User: The target is a two-component response regulator from Bacillaceae, possibly just one domain of it.

Target sequence: MQNPMYNVLIVEDDFRVAEITKGFVEKVDGFNVIGLCKTGAETESFLFNLNETTPDLILLDVYIPDVNGLDLFWKIRENLHQVDIVMITAAKEVYTIEEALRGGIFDYIVKPVDFNRFKRTLDTFKDQRGSLSSKEKLNQEEIDLLTRAQSPSQSAALVEQEQLPKGIDSITLDKVKNILSLHSDTGITASSLGEAVGISRSTARRYLEYLVSISEARAELSYGDVGRPERLYISNK

Starting minibinder: SRRLERRRERRLDEAMNRFINPREGDDEDEMYDEMLRIMFAPLGQEDLPEFRVDTERDREVKQQFLAFLAFYSN

Here is the predicted structure of the unmutated complex.
Amino acid sequence: MQNPMYNVLIVEDDFRVAEITKGFVEKVDGFNVIGLCKTGAETESFLFNLNETTPDLILLDVYIPDVNGLDLFWKIRENLHQVDIVMITAAKEVYTIEEALRGGIFDYIVKPVDFNRFKRTLDTFKDQRGSLSSKEKLNQEEIDLLTRAQSPSQSAALVEQEQLPKGIDSITLDKVKNILSLHSDTGITASSLGEAVGISRSTARRYLEYLVSISEARAELSYGDVGRPERLYISNK
Amino acid sequence: SRRLERRRERRLDEAMNRFINPREGDDEDEMYDEMLRIMFAPLGQEDLPEFRVDTERDREVKQQFLAFLAFYSN
């Protein structure tokens, strides 16, 4: 039994974000990044040249420099019927989201990207493609499962089952949050927080970096001391 | 120049791959600092210790990078 390999095209004008997104995709089994496009022109050349492999999935930012990203979305939708599109963008405007939904977007992810949220999108894509490829017809119950997997209420239910990263315990996380809030004005290092909670520096850093990843904290480099710069963690309100 | 831009892009890809597939004894803080320099130093100065997160775009990129780190760091 062979695991299918789905081809992904990333459309993102900032190479730093494109590489980060590639890293997220490569963490999820069954996906291969076949290209990184920085402009609408590069994207059109990639998709509509005779010599390019057609992606199964496009990760598209609305904010690209040379075209209206919704116009590019509609052009792809009109010409490549078997390609699914996921928007990954800072755009939050109701109009933009409504247009994507009307165009049959597979998913819409607002930056900054949470890996668990991103993984759910890719896993849903794999499950849907695998399920549909083995069948010629579906009954009503099977159709309902597909539309429920995409529904806001189904997505909200999955989000309510919070998944903490491996190695993050909710009790220790609460202790870390409490200590961090006590130093909200000045910030705190991983070493100092570790002493206050009773955990190692490396463990404290793991919890602090998780809080940064979900925007409950931020990290800044300090250059004031002799030696290496140190990370100073500051609570976000 | 486009040559320097392509070099920086390639270096970031290589640094990210090293971070994803670390070898025993790799210094996580050093790899973290290297990726920050590549992302935020002026073009062609990625080997110098100085970098700045100056713009709203830079701050957004940094936030996205920290989200990436949360699931690759060990």

Advisor: All structures and outcomes here are computed rather than measured, with each effect judged by comparing predicted interfaces.

User: What does D13H+A70Y+Y72D do to the starting binder?

Advisor: The modelled interface is about as good as before, so the start remains the incumbent. In helix 1, binder Asp13 forms a salt bridge with target Lys22 but sits near the like-charged target Glu19. His13 trades that bridge for a hydrogen bond to Glu19. In the binder's helix 3, neither Tyr70 nor Asp72 holds a steady contact, whereas Tyr72 rests against target Lys27. Gains and losses may cancel.

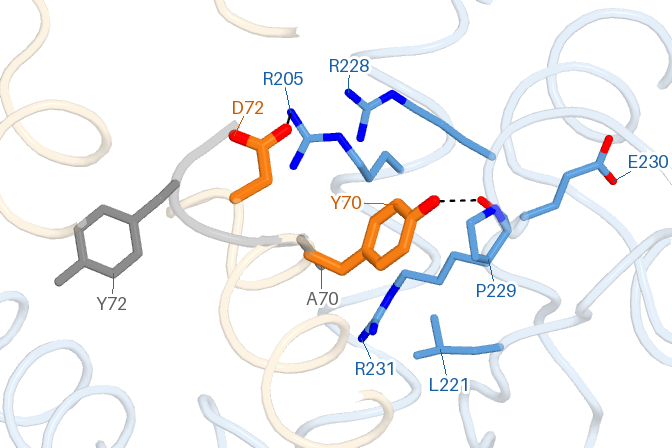
A70Y+Y72D, with the old binder laid onto the new pose, old side chains gray, new ones orange, and target residues including Arg205, Leu221 and Arg231 blue. Throughout, dashed lines are the polar contacts of just the one model drawn; the text follows the consensus of the predictions, so the two can differ.

User: How does Y32M+A67Q fare?

Advisor: It outperforms the start in silico and becomes the incumbent. Binder Ala67 only grazes the target, while Gln67 hydrogen-bonds to the backbone of target Val113 and Phe115. In helix 2, binder residue 32 moves from target Arg231 to Arg205. An amide long enough to reach the backbone plausibly helps, though neither mutation is tested alone.

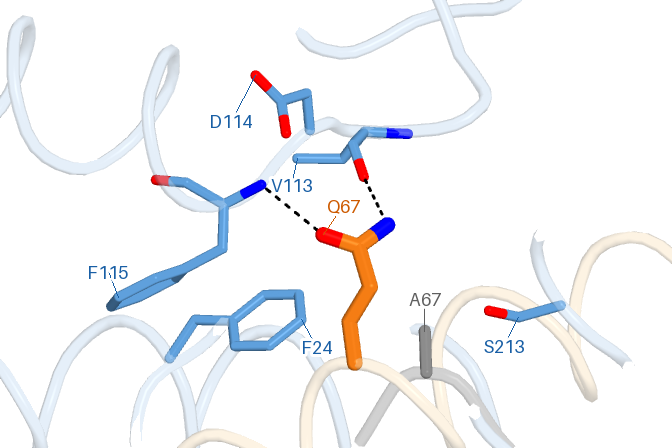
A67Q beside target Phe24, Val113 and Phe115.

User: What about D13Y+F40W+D58N?

Advisor: This design is predicted to bind far worse, and the incumbent stays. No reliable pose emerges, so the new contacts are unknown. The mutations remove the charges behind two salt bridges, binder Asp13 to target Lys22 and binder Asp58 to target Arg16, and enlarge binder Phe40 near that arginine. Any of these could contribute.

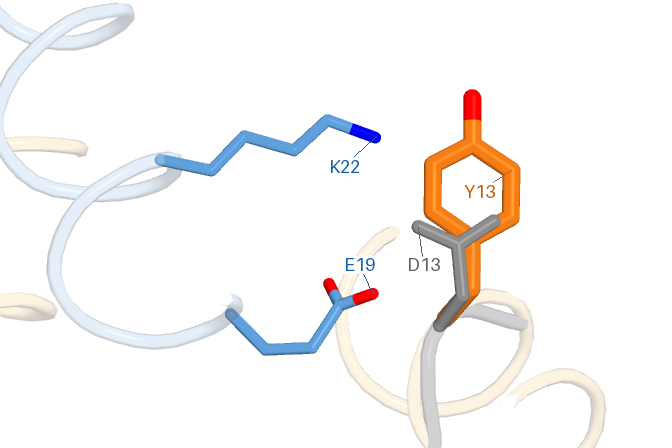
D13Y laid onto the earlier pose, with target Glu19 and Lys22.

User: And M39E+L66K+S73D?

Advisor: The modelled interface deteriorates sharply, leaving no trustworthy placement. In the incumbent, binder Met39 lies against target Arg16 and makes a backbone hydrogen bond to it, while binder Leu66 and Ser73 touch target Glu209 and Arg206. Each new charge looks complementary to its neighbour, which suggests that charge matching alone cannot replace the existing fit.

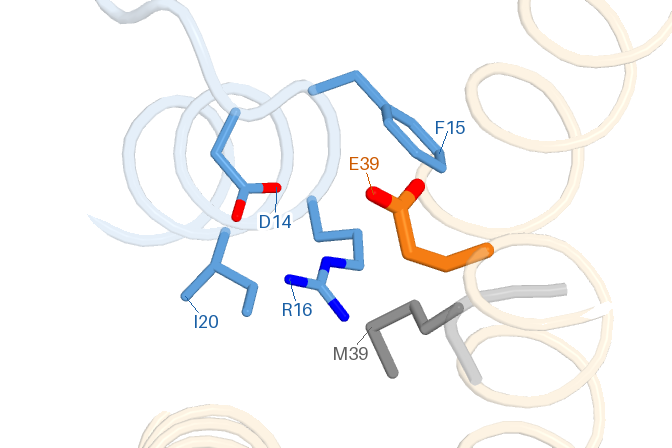
M39E laid onto the earlier pose, with target Asp14, Phe15, Arg16 and Ile20.

User: What happens with P49A+L66F+F71N?

Advisor: It underperforms heavily in silico and cannot be placed with confidence. The incumbent's Phe71 lies against target Phe115, a nonpolar contact that a small, polar asparagine would probably serve poorly. Extra bulk at binder position 66 or the loss of the loop proline could also matter.

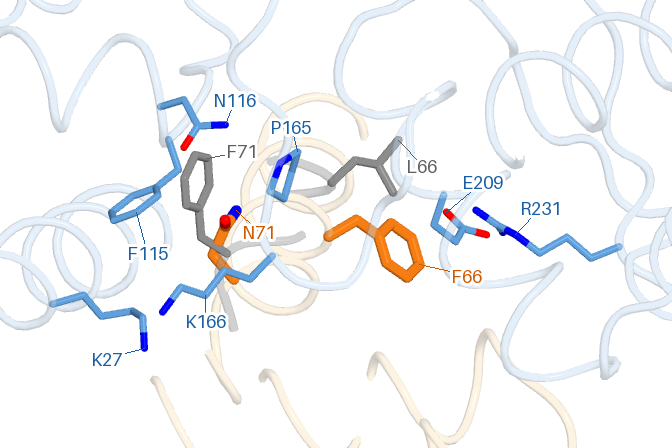
F71N+L66F with target Lys27, Phe115, Pro165 and Glu209.

User: How does V61D+N74H compare?

Advisor: Predicted binding is much worse, again without a dependable pose. Binder Val61 sits against target Arg16, whereas the binder's terminal Asn74 hardly reaches the target. Replacing a nonpolar contact with a carboxylate, which is costly to shield from water, is the likelier cause, but the pair does not isolate it.

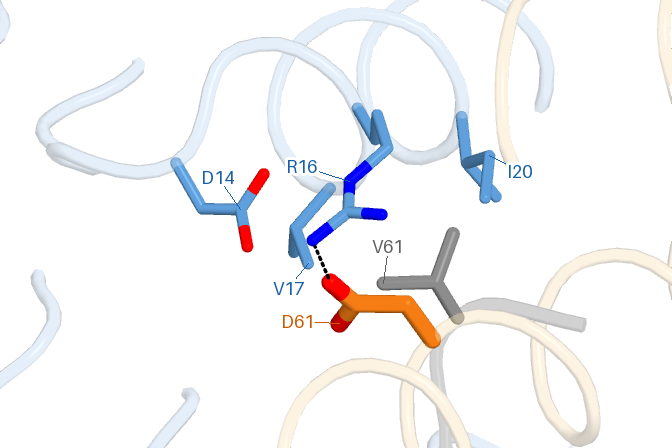
V61D among target Asp14, Arg16, Val17 and Ile20.

User: What does D13R+E60A do?

Advisor: The modelled interface improves, making this the incumbent. Binder Arg13 gives up the aspartate's bridge to target Lys22 and forms one with target Glu19, turning a likely repulsion into attraction. Binder Ala60 settles against target Pro112, where the glutamate has no lasting contact. Either mutation, or both, may account for the gain.

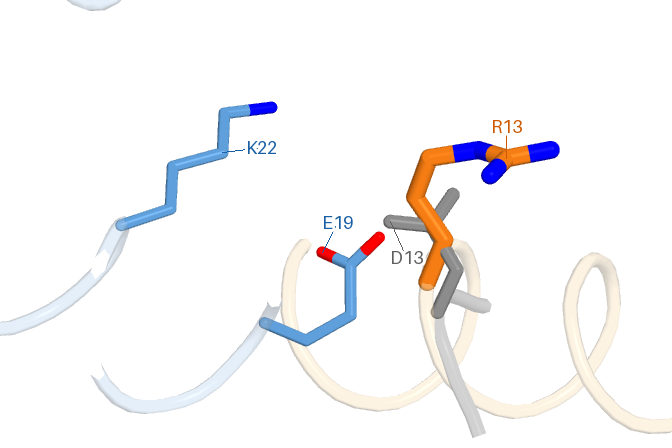
D13R with target Glu19 and Lys22.

User: What about R52Y+Q63W+Y72E?

Advisor: It underperforms the incumbent by a wide margin in silico. Binder Tyr52 gains contacts with target Arg205, Glu209 and Arg231. Binder Trp63 spreads over target Pro112, Val113 and Asp114 but lacks the glutamine's hydrogen bond to target Ser215. Binder Glu72 swaps hydrogen bonds to the backbone of target Gly23 and Lys27 for a salt bridge with Lys27. The added contacts apparently fail to make up for those disturbed.

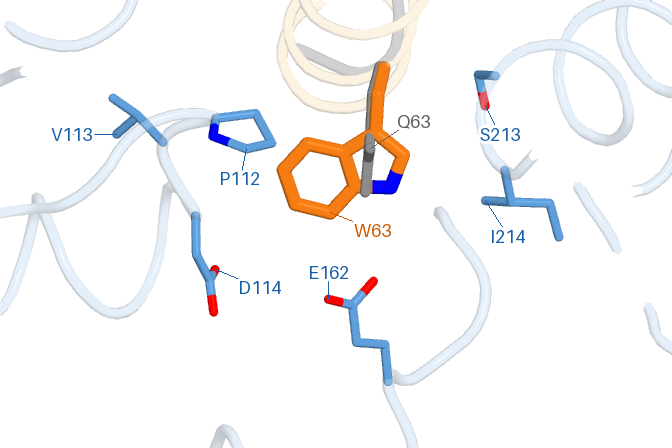
Q63W near target Pro112, Val113 and Asp114, with the old binder laid onto the new pose.

User: And F51N+N74S?

Advisor: This design is predicted to bind worse. Binder position 51 has no stable contact before or after, and Ser74 loses only a glancing touch on target Lys166. The pose shifts, and binder Gln67 loses its hydrogen bond to target Val113, but the mutated residues' own contacts do not explain why.

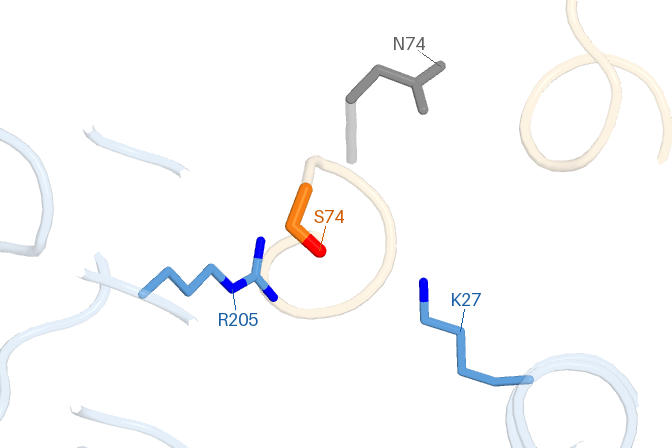
N74S with target Lys27 and Arg205, the old binder laid onto the new pose.

User: How does E9Q+Q63R fare?

Advisor: The modelled interface deteriorates. Binder Gln9 still touches target Phe15 but, being neutral, loses the salt bridge to target Lys38. Binder Arg63 only brushes target Pro112 and drops the hydrogen bond to target Serine 215's side of the site. Both losses are plausible causes.

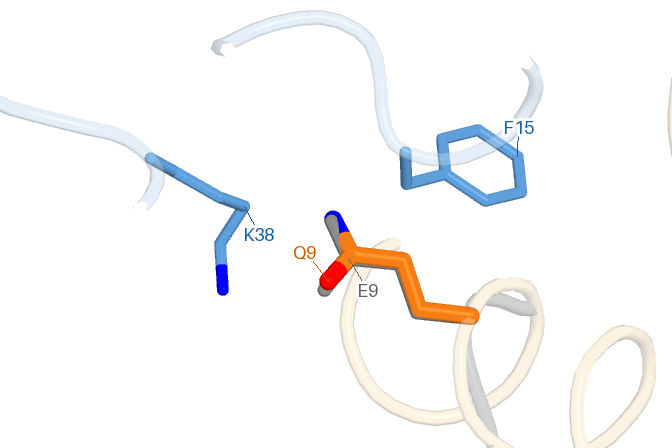
E9Q with target Phe15 and Lys38, the old binder laid onto the new pose.

User: What happens with E28D+Y72N+S73N?

Advisor: It roughly ties in silico, so the incumbent is kept. Binder Asp28 preserves the salt bridge to target Arg206, and binder Asn73 now leans on that arginine. Binder Asn72 loses the tyrosine's hydrogen bonds and most of its contact with target Gly23 and Lys27. Those interactions seem either modest in value or offset here.

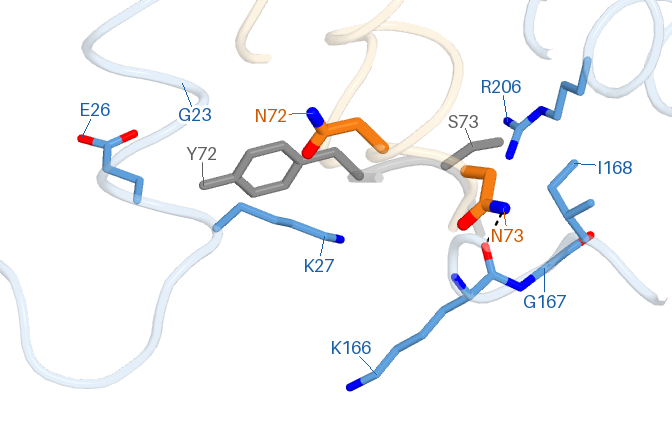
Y72N+S73N with target Gly23, Lys27, Lys166 and Arg206.

User: And R8L+E28D?

Advisor: Binding is predicted to be far worse. Binder Leu8 touches target Phe15 as the arginine does, and binder Asp28 still pairs with target Arg206. Elsewhere, binder Gln64 loses target Ile20, and binder Gln67 loses target Phe24 and its hydrogen bond to Val113. Since E28D is tolerated in the previous design, suspicion falls on R8L, although its local contacts offer no explanation.

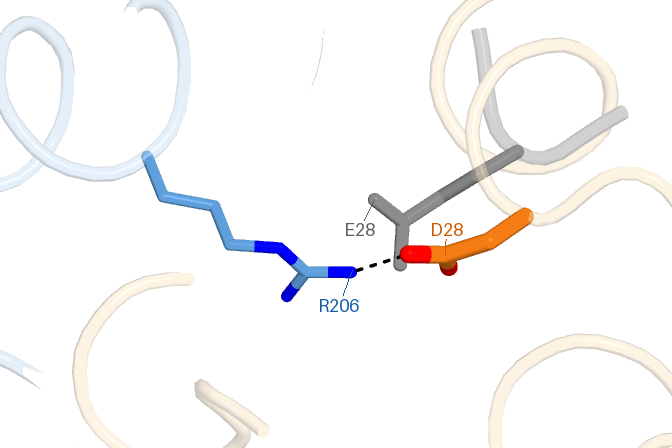
E28D beside target Arg206.

User: What does Q64I+L66T+F71I do?

Advisor: It is predicted to bind better and takes over as the incumbent. Binder Ile64 gives up a hydrogen bond to the backbone of target Val113, keeps touching target Ile20, Pro112 and Val113, and adds Val17 and Phe24. A branched hydrocarbon probably suits this nonpolar patch better than an amide. Binder Thr66 gains a hydrogen bond to target Ser213, and binder Ile71 retains target Phe115 while reaching Phe24. The individual contributions cannot be separated.

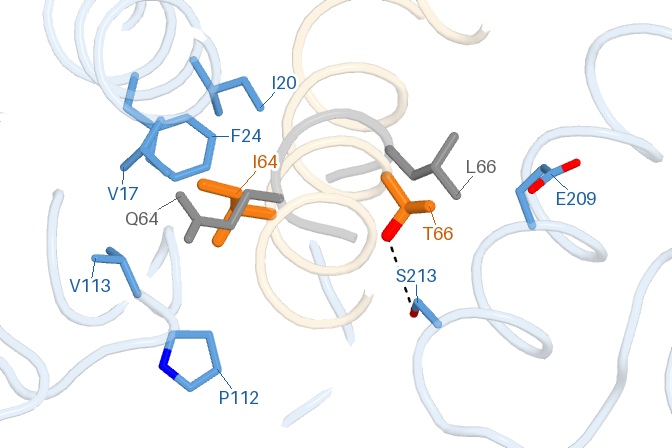
Q64I+L66T with target Val17, Ile20, Phe24, Glu209 and Ser213.

User: How does K62R+I64Y compare?

Advisor: It underperforms in silico. Binder Arg62 loses the lysine's salt bridge to target Glu209 while staying near the positive target Arg231. Binder Tyr64 keeps most of the nonpolar patch but exchanges target Pro112 for Lys111, and binder Thr66 loses packing against target Glu209 and Ser213. The larger side chains may unsettle helix 3.

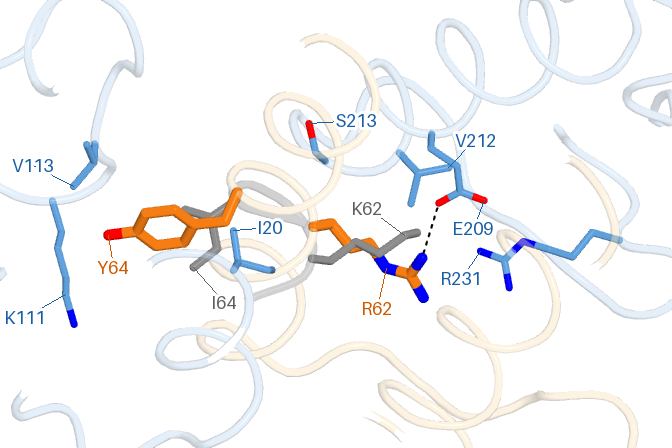
I64Y+K62R with target Ile20, Lys111, Glu209 and Arg231.

User: What about D29L+F40Q?

Advisor: The modelled interface deteriorates greatly, and the incumbent stands. Binder Asp29 forms a salt bridge with target Arg201, while binder Phe40 merely skims target Arg16. Neither replacement keeps a steady contact. The lost bridge is the most visible explanation, though the phenylalanine might also support the binder's own fold.

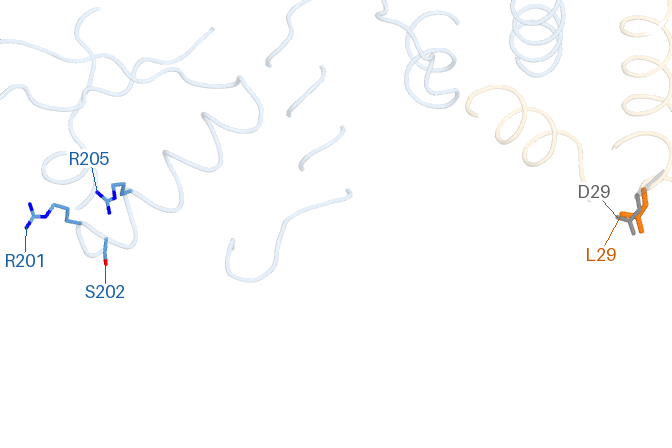
D29L with target Arg201, Ser202 and Arg205.

User: Which design is best overall?

Advisor: The one carrying D13R+Y32M+E60A+Q64I+L66T+A67Q+F71I. It far outperforms the start in silico, and its interface is predicted with confidence.

Its sequence: SRRLERRRERRLREAMNRFINPREGDDEDEMMDEMLRIMFAPLGQEDLPEFRVDTERDRAVKQIFTQFLAIYSN

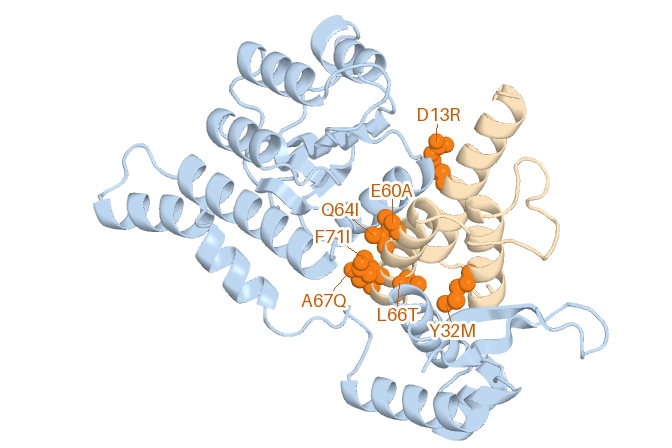
The final complex, with the target pale blue, the binder pale orange and side chains that differ from the start as orange spheres.

User: What does this target want from a binder?

Advisor: The predictions favor branched nonpolar side chains along binder helix 3: Val61 against target Arg16, Ile64 on the patch around target Ile20, Phe24 and Val113, and Ile71 against target Phe24 and Phe115. Beside them, they favor neutral hydrogen-bonding residues, with binder Gln67 reaching the backbone of target Val113 and Phe115, and binder Thr66 meeting target Ser213.

Around that core, the preferred design pairs binder Glu9, Asp29 and Asp58 with target Lys38, Arg201 and Arg16, and binder Arg13 and Lys62 with target Glu19 and Glu209, respectively.

Because the mutations come in groups, advice on single positions is inferred. With that caveat, the predictions favor keeping those charge pairs along with binder Arg8, Met39 and Gln63, and avoiding a charge at binder position 61, a bulky aromatic at 64 or 66, and a small polar residue at 71.